Edits to a nanobody designed against a YlxR family protein

The target was a bacterial YlxR family protein.

Target sequence: MSRRKILRRCVVCRRVGDREEFFRIVRKKDGELVFDPGFREFGRSAYICKRRECIEKVFRKRKLEKSLRVDSINKEIKEKLKKEMLTYIKEVKDEKTKSI

Starting nanobody (the binder), numbered sequentially along the chain: QVQLVESGGGSVQAGGSLRLSCAASGYTSPSIIIGWFRQAPGKEREGVAALKTLIRKAYYADSVKGRFTVSLDNAKNTVYLQMNSLKPEDTALYYCAAQEVPSGLKNIFAGYQYWGQGTQVTVSA

A model of the two together, with the target as the first chain:
Amino acid sequence: MSRRKILRRCVVCRRVGDREEFFRIVRKKDGELVFDPGFREFGRSAYICKRRECIEKVFRKRKLEKSLRVDSINKEIKEKLKKEMLTYIKEVKDEKTKSI
Amino acid sequence: QVQLVESGGGSVQAGGSLRLSCAASGYTSPSIIIGWFRQAPGKEREGVAALKTLIRKAYYADSVKGRFTVSLDNAKNTVYLQMNSLKPEDTALYYCAAQEVPSGLKNIFAGYQYWGQGTQVTVSA
Repeated sequence: MSRRKILRRCVVCRRVGDREEFFRIVRKKDGELVFDPGFREFGRSAYICKRRECIEKVFRKRKLEKSLRVDSINKEIKEKLKKEMLTYIKEVKDEKTKSI
Repeated sequence: QVQLVESGGGSVQAGGSLRLSCAASGYTSPSIIIGWFRQAPGKEREGVAALKTLIRKAYYADSVKGRFTVSLDNAKNTVYLQMNSLKPEDTALYYCAAQEVPSGLKNIFAGYQYWGQGTQVTVSA
């Protein structure tokens, strides 16, 4: 049997794909918002394509707030989450070019 | 400033196991690199294992591959070094170190800016 796919949808562009194609932002039970690229956290989640366009746009027009069902998200928390997602992309890219 | 606190050192017989902990705080970079180093008496300090914590990519010195494993507990901001099949040659003072901004592509064991106090590991025959 092939491995089970877990389908998710990007909050920004609405594309459907296997969950591993997306970044995950989780609202934990205590209200903390965390970047969860390993799918280890529990809570209400938002999924975003691993592309700069979607990462930038998720923080516009309250898309993330609406998806996570929160009234507001602190500006510093948004900047932290954005930086984590963008830095992750850079580090993965750097690892792929390291062995040449 | 970045602070690193090691724990978990001790004495064990050859073939045994120990788990070291490195609690990290005071950093703002999402891509901190945590390294484990060791220094035996009369020898130069050497890199043992390292973890790029954001992408969870691990690196090991050849002398410990297959015996040591590095991992991260994000909730506690703690990196672990699991040391299995310990040998007398593993006896050393073990240090946790951090690189707040990755230096890039070369030696993963270079460019560490912050250092813990060290924890002693002693492996008897």

All structures described here, and every gain, loss or lack of change in binding, were computed rather than measured.

Mutant 1. Tryptophan in place of Pro30, in the binder's CDR1, gave poorer predicted binding. The proline had rested against Lys83, Glu84 and Thr87 on a target helix, whereas tryptophan reached only Glu84. The compact proline ring probably fitted this surface better than the bulky indole, and the starting nanobody remained the working design.

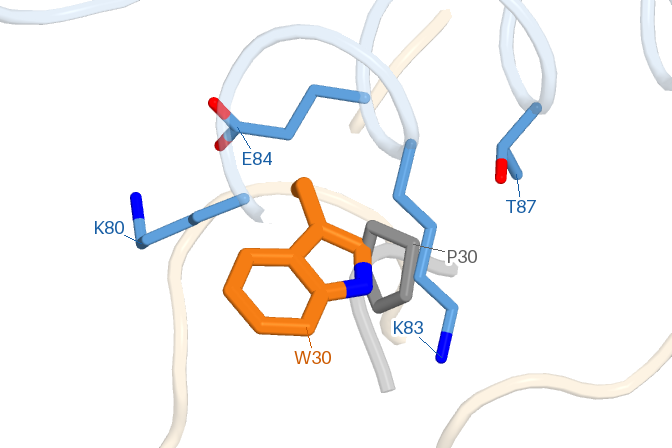
Tryptophan in place of binder Pro30, with the old side chain in gray, the new one in orange and target Lys80, Lys83, Glu84 and Thr87 in blue. Each close-up shows one of several predicted models, with close polar atoms joined by dashes; the text goes by what most predictions agree on, which may be fewer bonds.

Mutant 2. Following two CDR3 edits, lysine in place of Pro102 and asparagine in place of Gly104, predicted binding was enhanced. Pro102 had only grazed target Glu91, and neither new residue made a lasting contact. However, binder Val101 now lay against Glu91, and binder Ser103 formed hydrogen bonds to target Lys90 and Asp94. Proline and glycine strongly influence backbone shape, so the edits may have repositioned the loop. Their effects could not be separated, and both entered the working design.

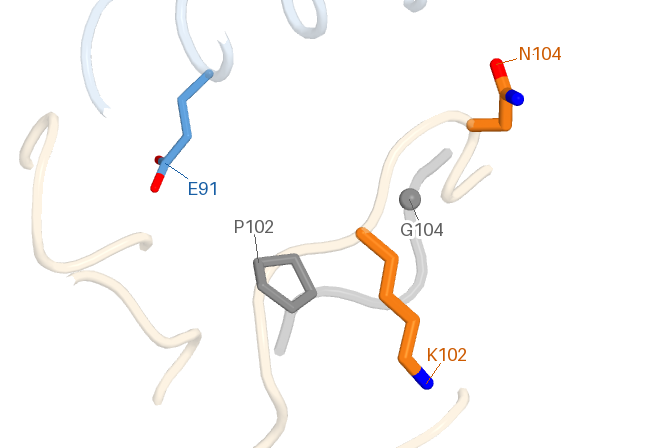
Lysine in place of binder Pro102 and asparagine in place of Gly104, with target Glu91.

Mutant 3. Glutamate in place of Lys52 and glutamine in place of Leu54, both in CDR2, were modeled together and appeared to impair binding severely. No reliable bound structure emerged. In the working design, Lys52 formed a salt bridge with target Glu95, and Leu54 sat against target Phe35, Thr87 and Tyr88. Either an acid facing Glu95 or a polar amide on that largely aromatic patch could have been responsible.

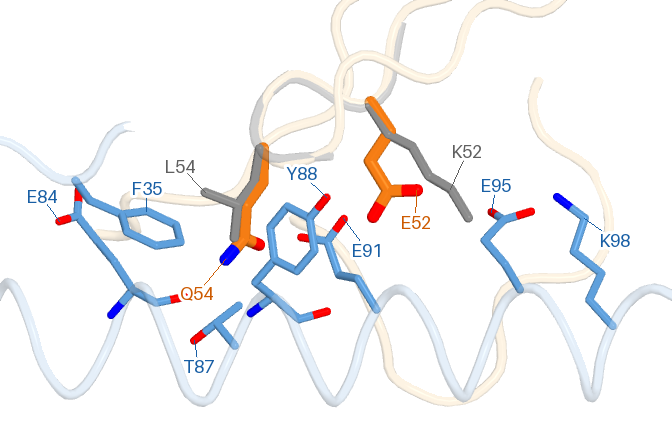
Glutamate in place of binder Lys52 and glutamine in place of Leu54, laid onto the working design's pose, with target residues including Phe35, Tyr88 and Glu95.

Mutant 4. After histidine was put in place of Ile55 in CDR2, the binder was predicted to bind far more loosely. Isoleucine had contacted target Tyr88, Glu91 and Glu95, but the mutant could not be placed on the target with confidence. A rigid, polar and mostly uncharged ring may have been a poor match for this stretch of helix.

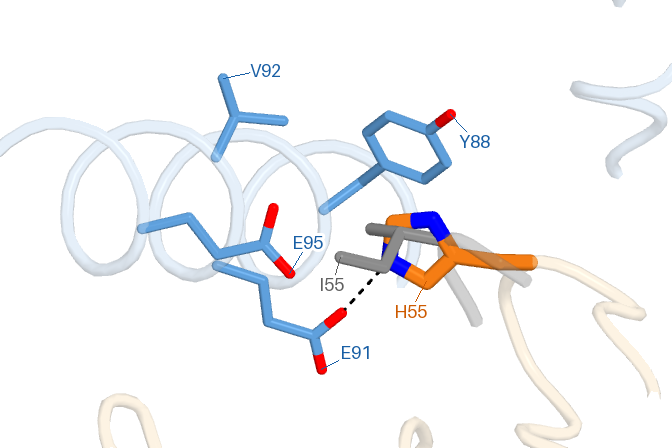
Histidine in place of binder Ile55, with target Tyr88, Glu91, Val92 and Glu95.

Mutant 5. The mutant with arginine in place of Ser31 (CDR1) and serine in place of Arg56 (CDR2) was expected to lose much of its affinity. Ser31 had hydrogen-bonded to target Glu91. Arg31 formed a salt bridge with that residue and touched target Thr87, but it approached the like charge of target Lys90, and binder Pro30 lost its hold on the helix. Ser56 gave up the contact with target Arg40, along with the charge repulsion there. Displacement of CDR1 by the long arginine was a plausible cause, although neither edit was tested alone.

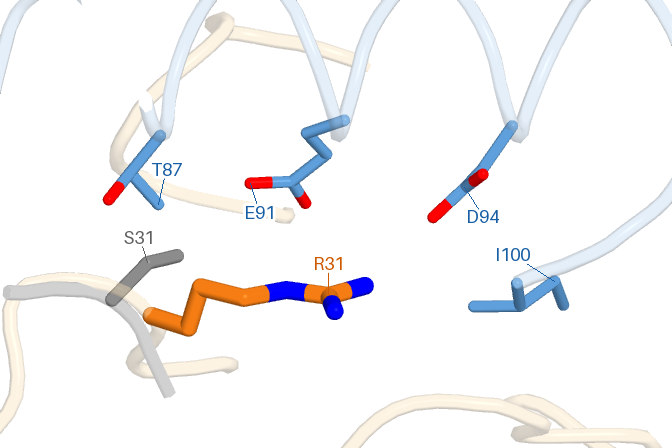
Arginine in place of binder Ser31, with target Thr87, Glu91, Asp94 and Ile100.

Mutant 6. With serine in place of Lys52 and arginine in place of Tyr59 in CDR2, computed binding was greatly reduced. Both original residues had engaged target Glu95, the lysine through a salt bridge and the tyrosine through a hydrogen bond. Ser52 merely brushed target Glu91. Arg59 paired with Glu95 and touched target Ile100, but lay near the positive charge of target Lys98. A salt bridge from this new position apparently did not make up for what was removed.

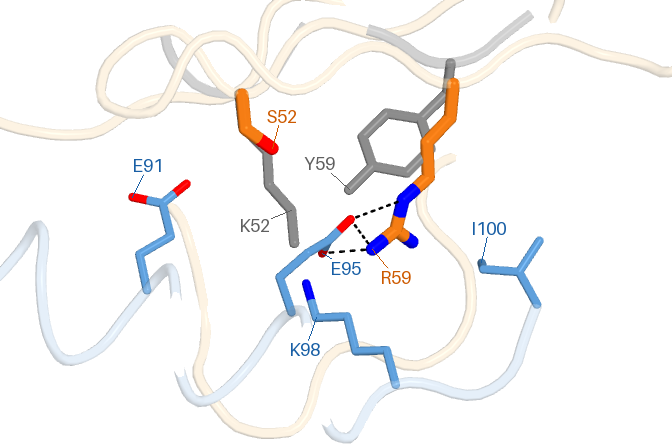
Serine in place of binder Lys52 and arginine in place of Tyr59, with target Glu91, Glu95, Lys98 and Ile100.

Mutant 7. Arginine in place of Ile55 left predicted binding essentially unaffected. It kept the contacts with target Tyr88 and Glu91, reached Val92 and formed a salt bridge with Glu95. Binder Lys57 also paired with Glu95, and binder Lys52 hydrogen-bonded to the backbone of target Ile100 and was no longer close to target Lys98. In exchange, Glu95 lost its packing with Lys52 and its hydrogen bond with binder Tyr59. Gains and losses seemed to cancel, and the edit was not adopted.

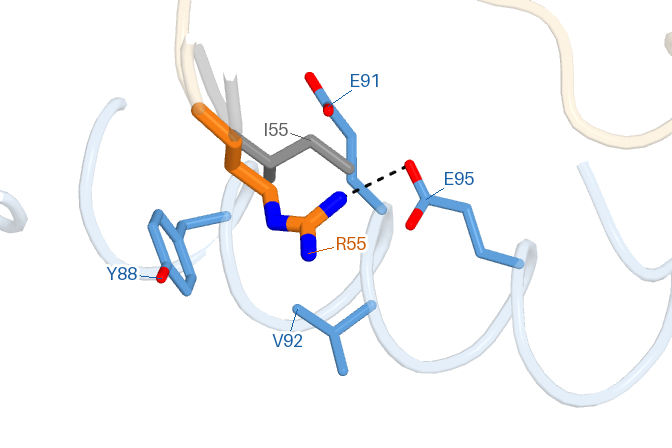
Arginine in place of binder Ile55, with target Tyr88, Glu91, Val92 and Glu95.

Mutant 8. Following the introduction of aspartate in place of Gln113 in CDR3, modeled binding was about the same. Neither side chain had a persistent contact with the target, which probably explained why the added charge mattered little. The working design kept its glutamine.

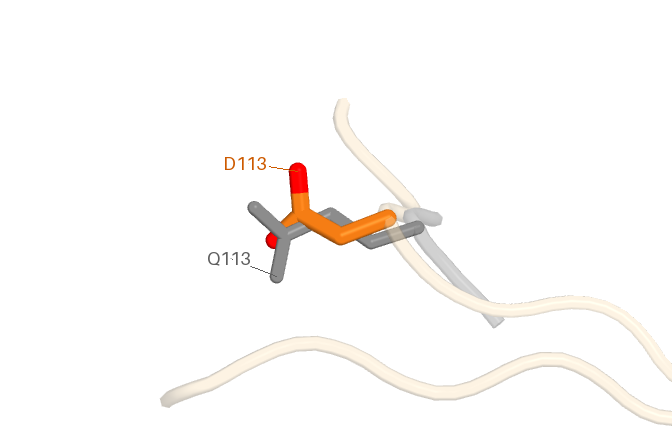
Aspartate in place of binder Gln113, with no target residue near enough to be drawn.

Mutant 9. Modeled in this case were glycine in place of Lys52 (CDR2) and aspartate in place of Leu105 (CDR3), which together appeared to weaken binding sharply. No dependable complex was obtained. Glycine could not supply the lysine's salt bridge to target Glu95, while Leu105 had been only in glancing contact with target Lys98. The missing lysine offered the simpler explanation, but a cost from the new acid could not be excluded.

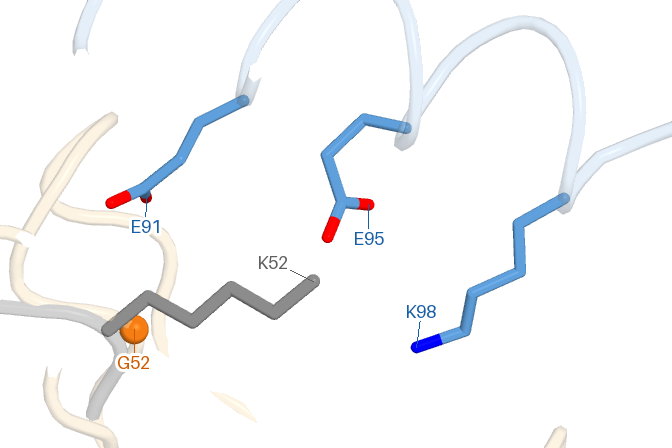
Glycine in place of binder Lys52, laid onto the working design's pose, with target Glu91, Glu95 and Lys98.

Mutant 10. After arginine was put in place of Lys52 and aspartate in place of Tyr59, the binder was predicted to bind more loosely. Arg52 formed salt bridges with target Glu91 as well as Glu95, while remaining near target Lys98. Binder Ile55 gained a contact with target Val92, and binder Lys57 paired with Glu95. Asp59, however, lost the tyrosine's hydrogen bond to Glu95 and made no replacement. An acid near this acidic surface, or the bulkier arginine, may have outweighed the added contacts.

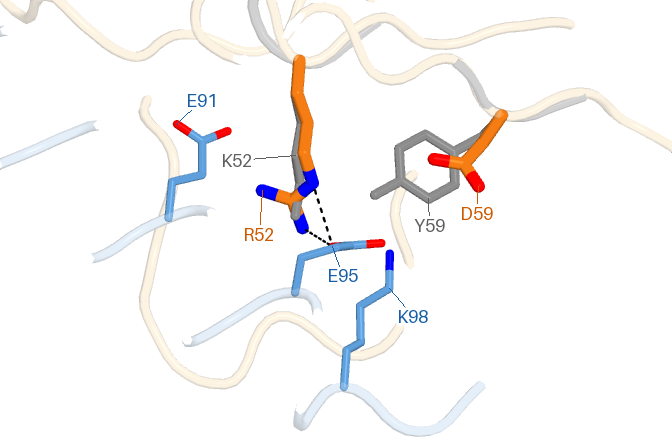
Arginine in place of binder Lys52 and aspartate in place of Tyr59, with target Glu91, Glu95 and Lys98.

Mutant 11. The mutant with leucine in place of Ser31 was computed to lose a great deal of affinity. Leucine touched target Thr87 but could not reproduce the hydrogen bond to target Glu91. Binder Pro30 came away from target Lys83 and Thr87, and binder Lys52 no longer packed against target Glu95. As in mutant 5, a larger residue at position 31 accompanied a loss of Pro30 contacts, suggesting that there was little spare room.

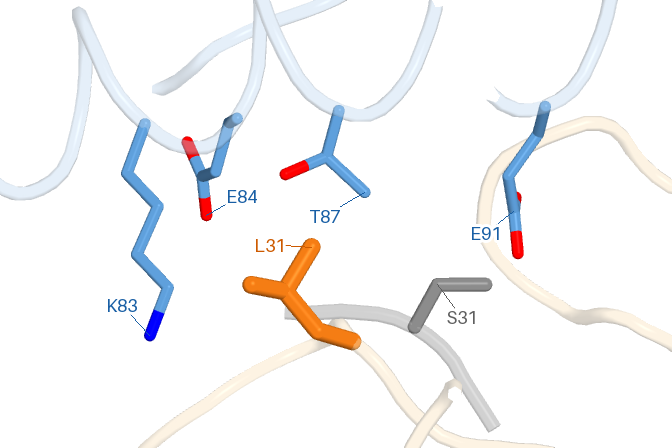
Leucine in place of binder Ser31, with target Lys83, Glu84, Thr87 and Glu91.

Mutant 12. With tyrosine in place of Arg56, predicted binding was roughly maintained. Tyrosine lay against target Arg40 as the arginine had, without bringing two positive charges together, and binder Ile55 picked up target Val92. The repulsion had presumably cost little, and Arg56 stayed in the working design.

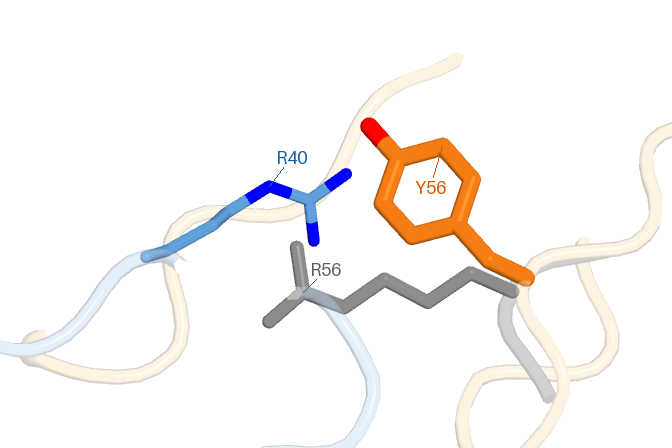
Tyrosine in place of binder Arg56, with target Arg40.

Mutant 13. The net result of arginine in place of Ile55 (CDR2) and proline in place of Glu100 (CDR3) was improved predicted binding. Arg55 again added target Val92 and a salt bridge with Glu95. Its neighbors rearranged much as in mutant 7, except that binder Tyr59 found a new hydrogen bond to the backbone of target Ile100. Binder position 100 made no stable contact before or after. Since Arg55 alone had been neutral, the proline appeared to make the difference, alone or in concert with it, perhaps by stiffening CDR3 or removing a negative charge. Both edits joined the working design.

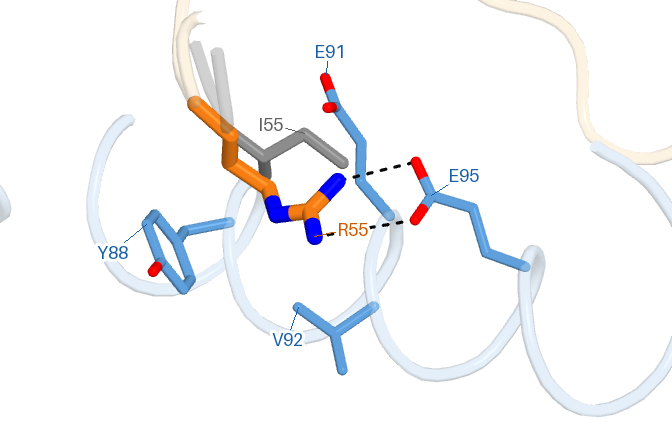
Arginine in place of binder Ile55, shown with target Tyr88, Glu91, Val92 and Glu95.

Mutant 14. Following the introduction of aspartate in place of Ser31 (CDR1) and phenylalanine in place of Val101 (CDR3), computed binding was drastically reduced, and no trustworthy binding geometry was found. Both original residues had contacted target Glu91. Aspartate would have set a like charge beside that glutamate, and phenylalanine may have crowded it, so either edit could have contributed.

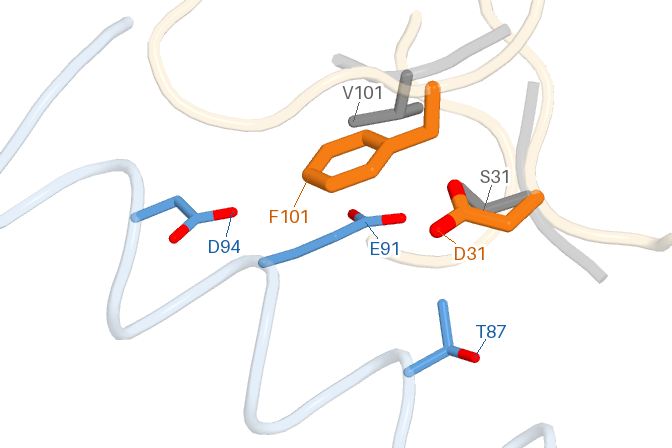
Aspartate in place of binder Ser31 and phenylalanine in place of Val101, laid onto the working design's pose, with target Thr87, Glu91 and Asp94.

Mutant 15. Serine in place of Pro30 and glycine in place of Ser31 were modeled as a pair and appeared to impair binding greatly. The mutant's position on the target was uncertain. The edits removed the ring that had rested on target Lys83, Glu84 and Thr87 and the hydroxyl that had bonded to Glu91, and probably made CDR1 more flexible. Small size alone did not seem sufficient in this loop.

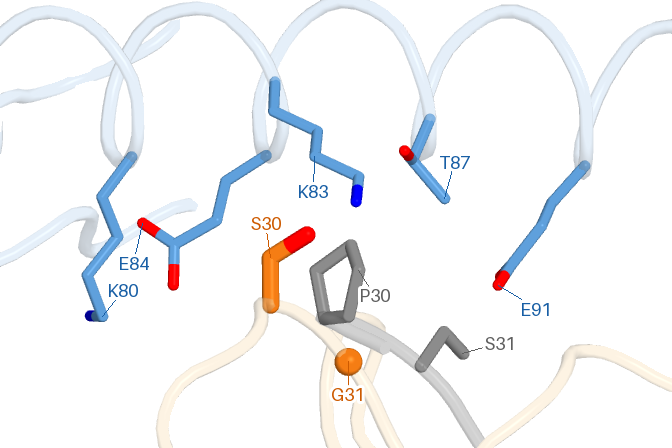
Serine in place of binder Pro30 and glycine in place of Ser31, with target Lys80, Lys83, Glu84, Thr87 and Glu91.

Mutant 16. After lysine was put in place of Arg55, the binder was expected to bind far more weakly, with no convincing bound arrangement. Lysine preserved the charge, but lacked the broad guanidinium group with which arginine could pair with target Glu95 while lying along Tyr88, Glu91 and Val92. Because uncharged isoleucine had been tolerated here and histidine had not, shape and packing probably mattered more than charge. The contacts did not explain the size of the loss.

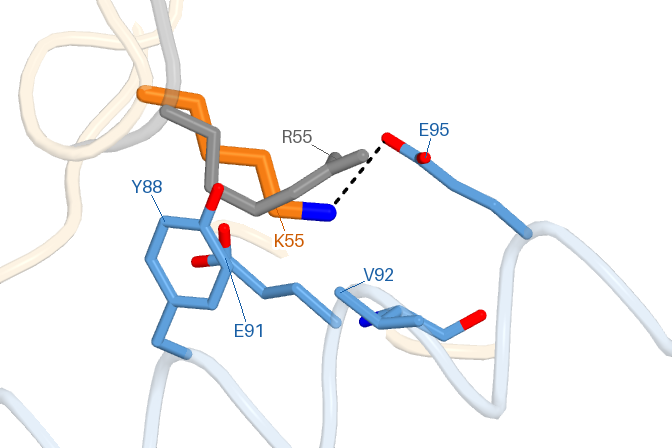
Lysine in place of binder Arg55, with target Tyr88, Glu91, Val92 and Glu95.

Mutant 17. The mutant with tyrosine in place of Ser103 in CDR3 was predicted to suffer a large drop in affinity, and yielded no well-defined complex. Serine had hydrogen-bonded to target Lys90 and Asp94 and, through its backbone, to target Ser99. Tyrosine also carries a hydroxyl, but at the end of a large ring that likely could not fit this close polar network.

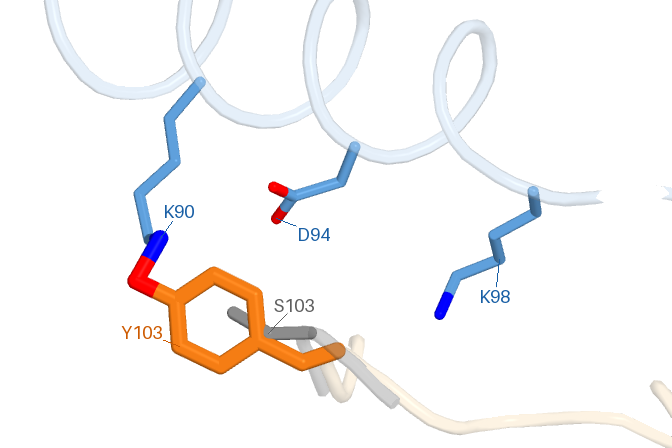
Tyrosine in place of binder Ser103, with target Lys90, Asp94 and Lys98.

Mutant 18. With glutamate in place of Ser29 in CDR1, modeled binding was enhanced. Neither residue touched the target consistently, so direct contacts did not account for the gain. Longer-range attraction to target Lys83, which lay against the neighboring binder Pro30, was one possibility. The edit was taken into the working design.

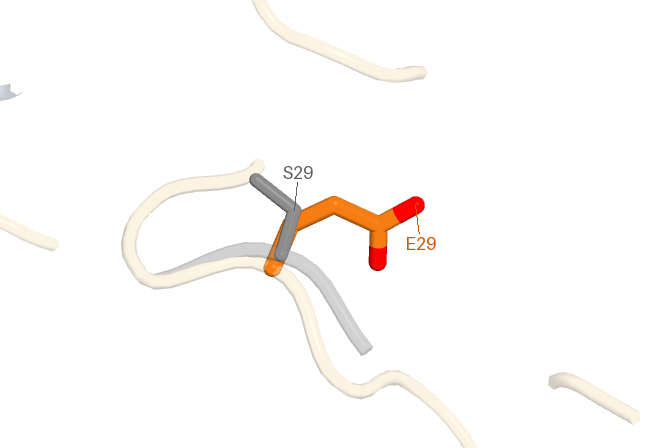
Glutamate in place of binder Ser29, with no target residue near enough to be drawn.

Mutant 18 was the best design overall and was predicted to bind far better than the starting nanobody, through a confidently modeled interface. It carried Glu29, Arg55, Pro100, Lys102 and Asn104, of which only Arg55 steadily contacted the target.

Final sequence: QVQLVESGGGSVQAGGSLRLSCAASGYTEPSIIIGWFRQAPGKEREGVAALKTLRRKAYYADSVKGRFTVSLDNAKNTVYLQMNSLKPEDTALYYCAAQPVKSNLKNIFAGYQYWGQGTQVTVSA

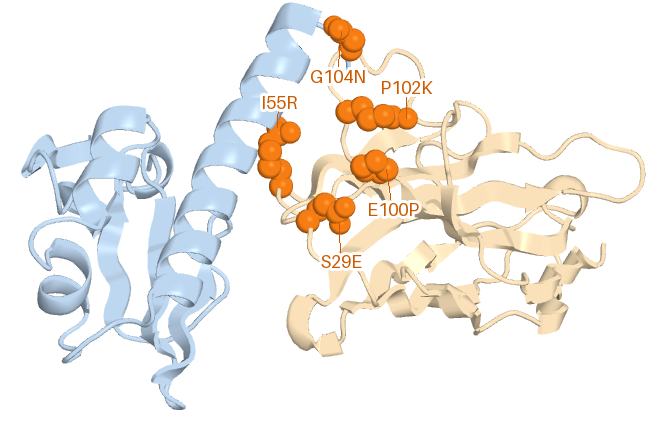
The whole final complex, with the target in pale blue, the binder in pale orange and the side chains that differ from the start as orange spheres.

The predictions favored a binder that followed the target's helical surface from Lys83 to Lys98 and engaged the loop beyond it. In CDR1, they favored compact Pro30 against the helix and the small hydroxyl of Ser31 at target Glu91. In CDR2, they favored hydrophobic Leu54 on target Phe35 and Tyr88, positive Lys52 at target Glu95, and Arg55 packed along the helix with salt bridges to Glu91 and Glu95. Binder Lys57 also lay against Glu95, and aromatic Tyr59 against target Ile100, although positions 52, 54 and 59 were only ever edited in pairs. In CDR3, the preferred arrangement set Val101 against target Glu91 and small, polar Ser103 at target Lys90 and Asp94, while binder Leu105, Lys106 and Ile108 held target residues 98 to 100. Every predicted improvement included a CDR edit outside the direct contacts, and binder positions 56 and 113 each tolerated a change.

The predictions disfavored bulky side chains at binder positions 30, 31 and 103, and histidine or lysine at 55. They also disfavored combinations that removed Lys52 or placed acids opposite target Glu91 and Glu95. Added positive charge was not enough on this acidic patch: the favored side chains were those that also fitted the space and preserved the packing around them.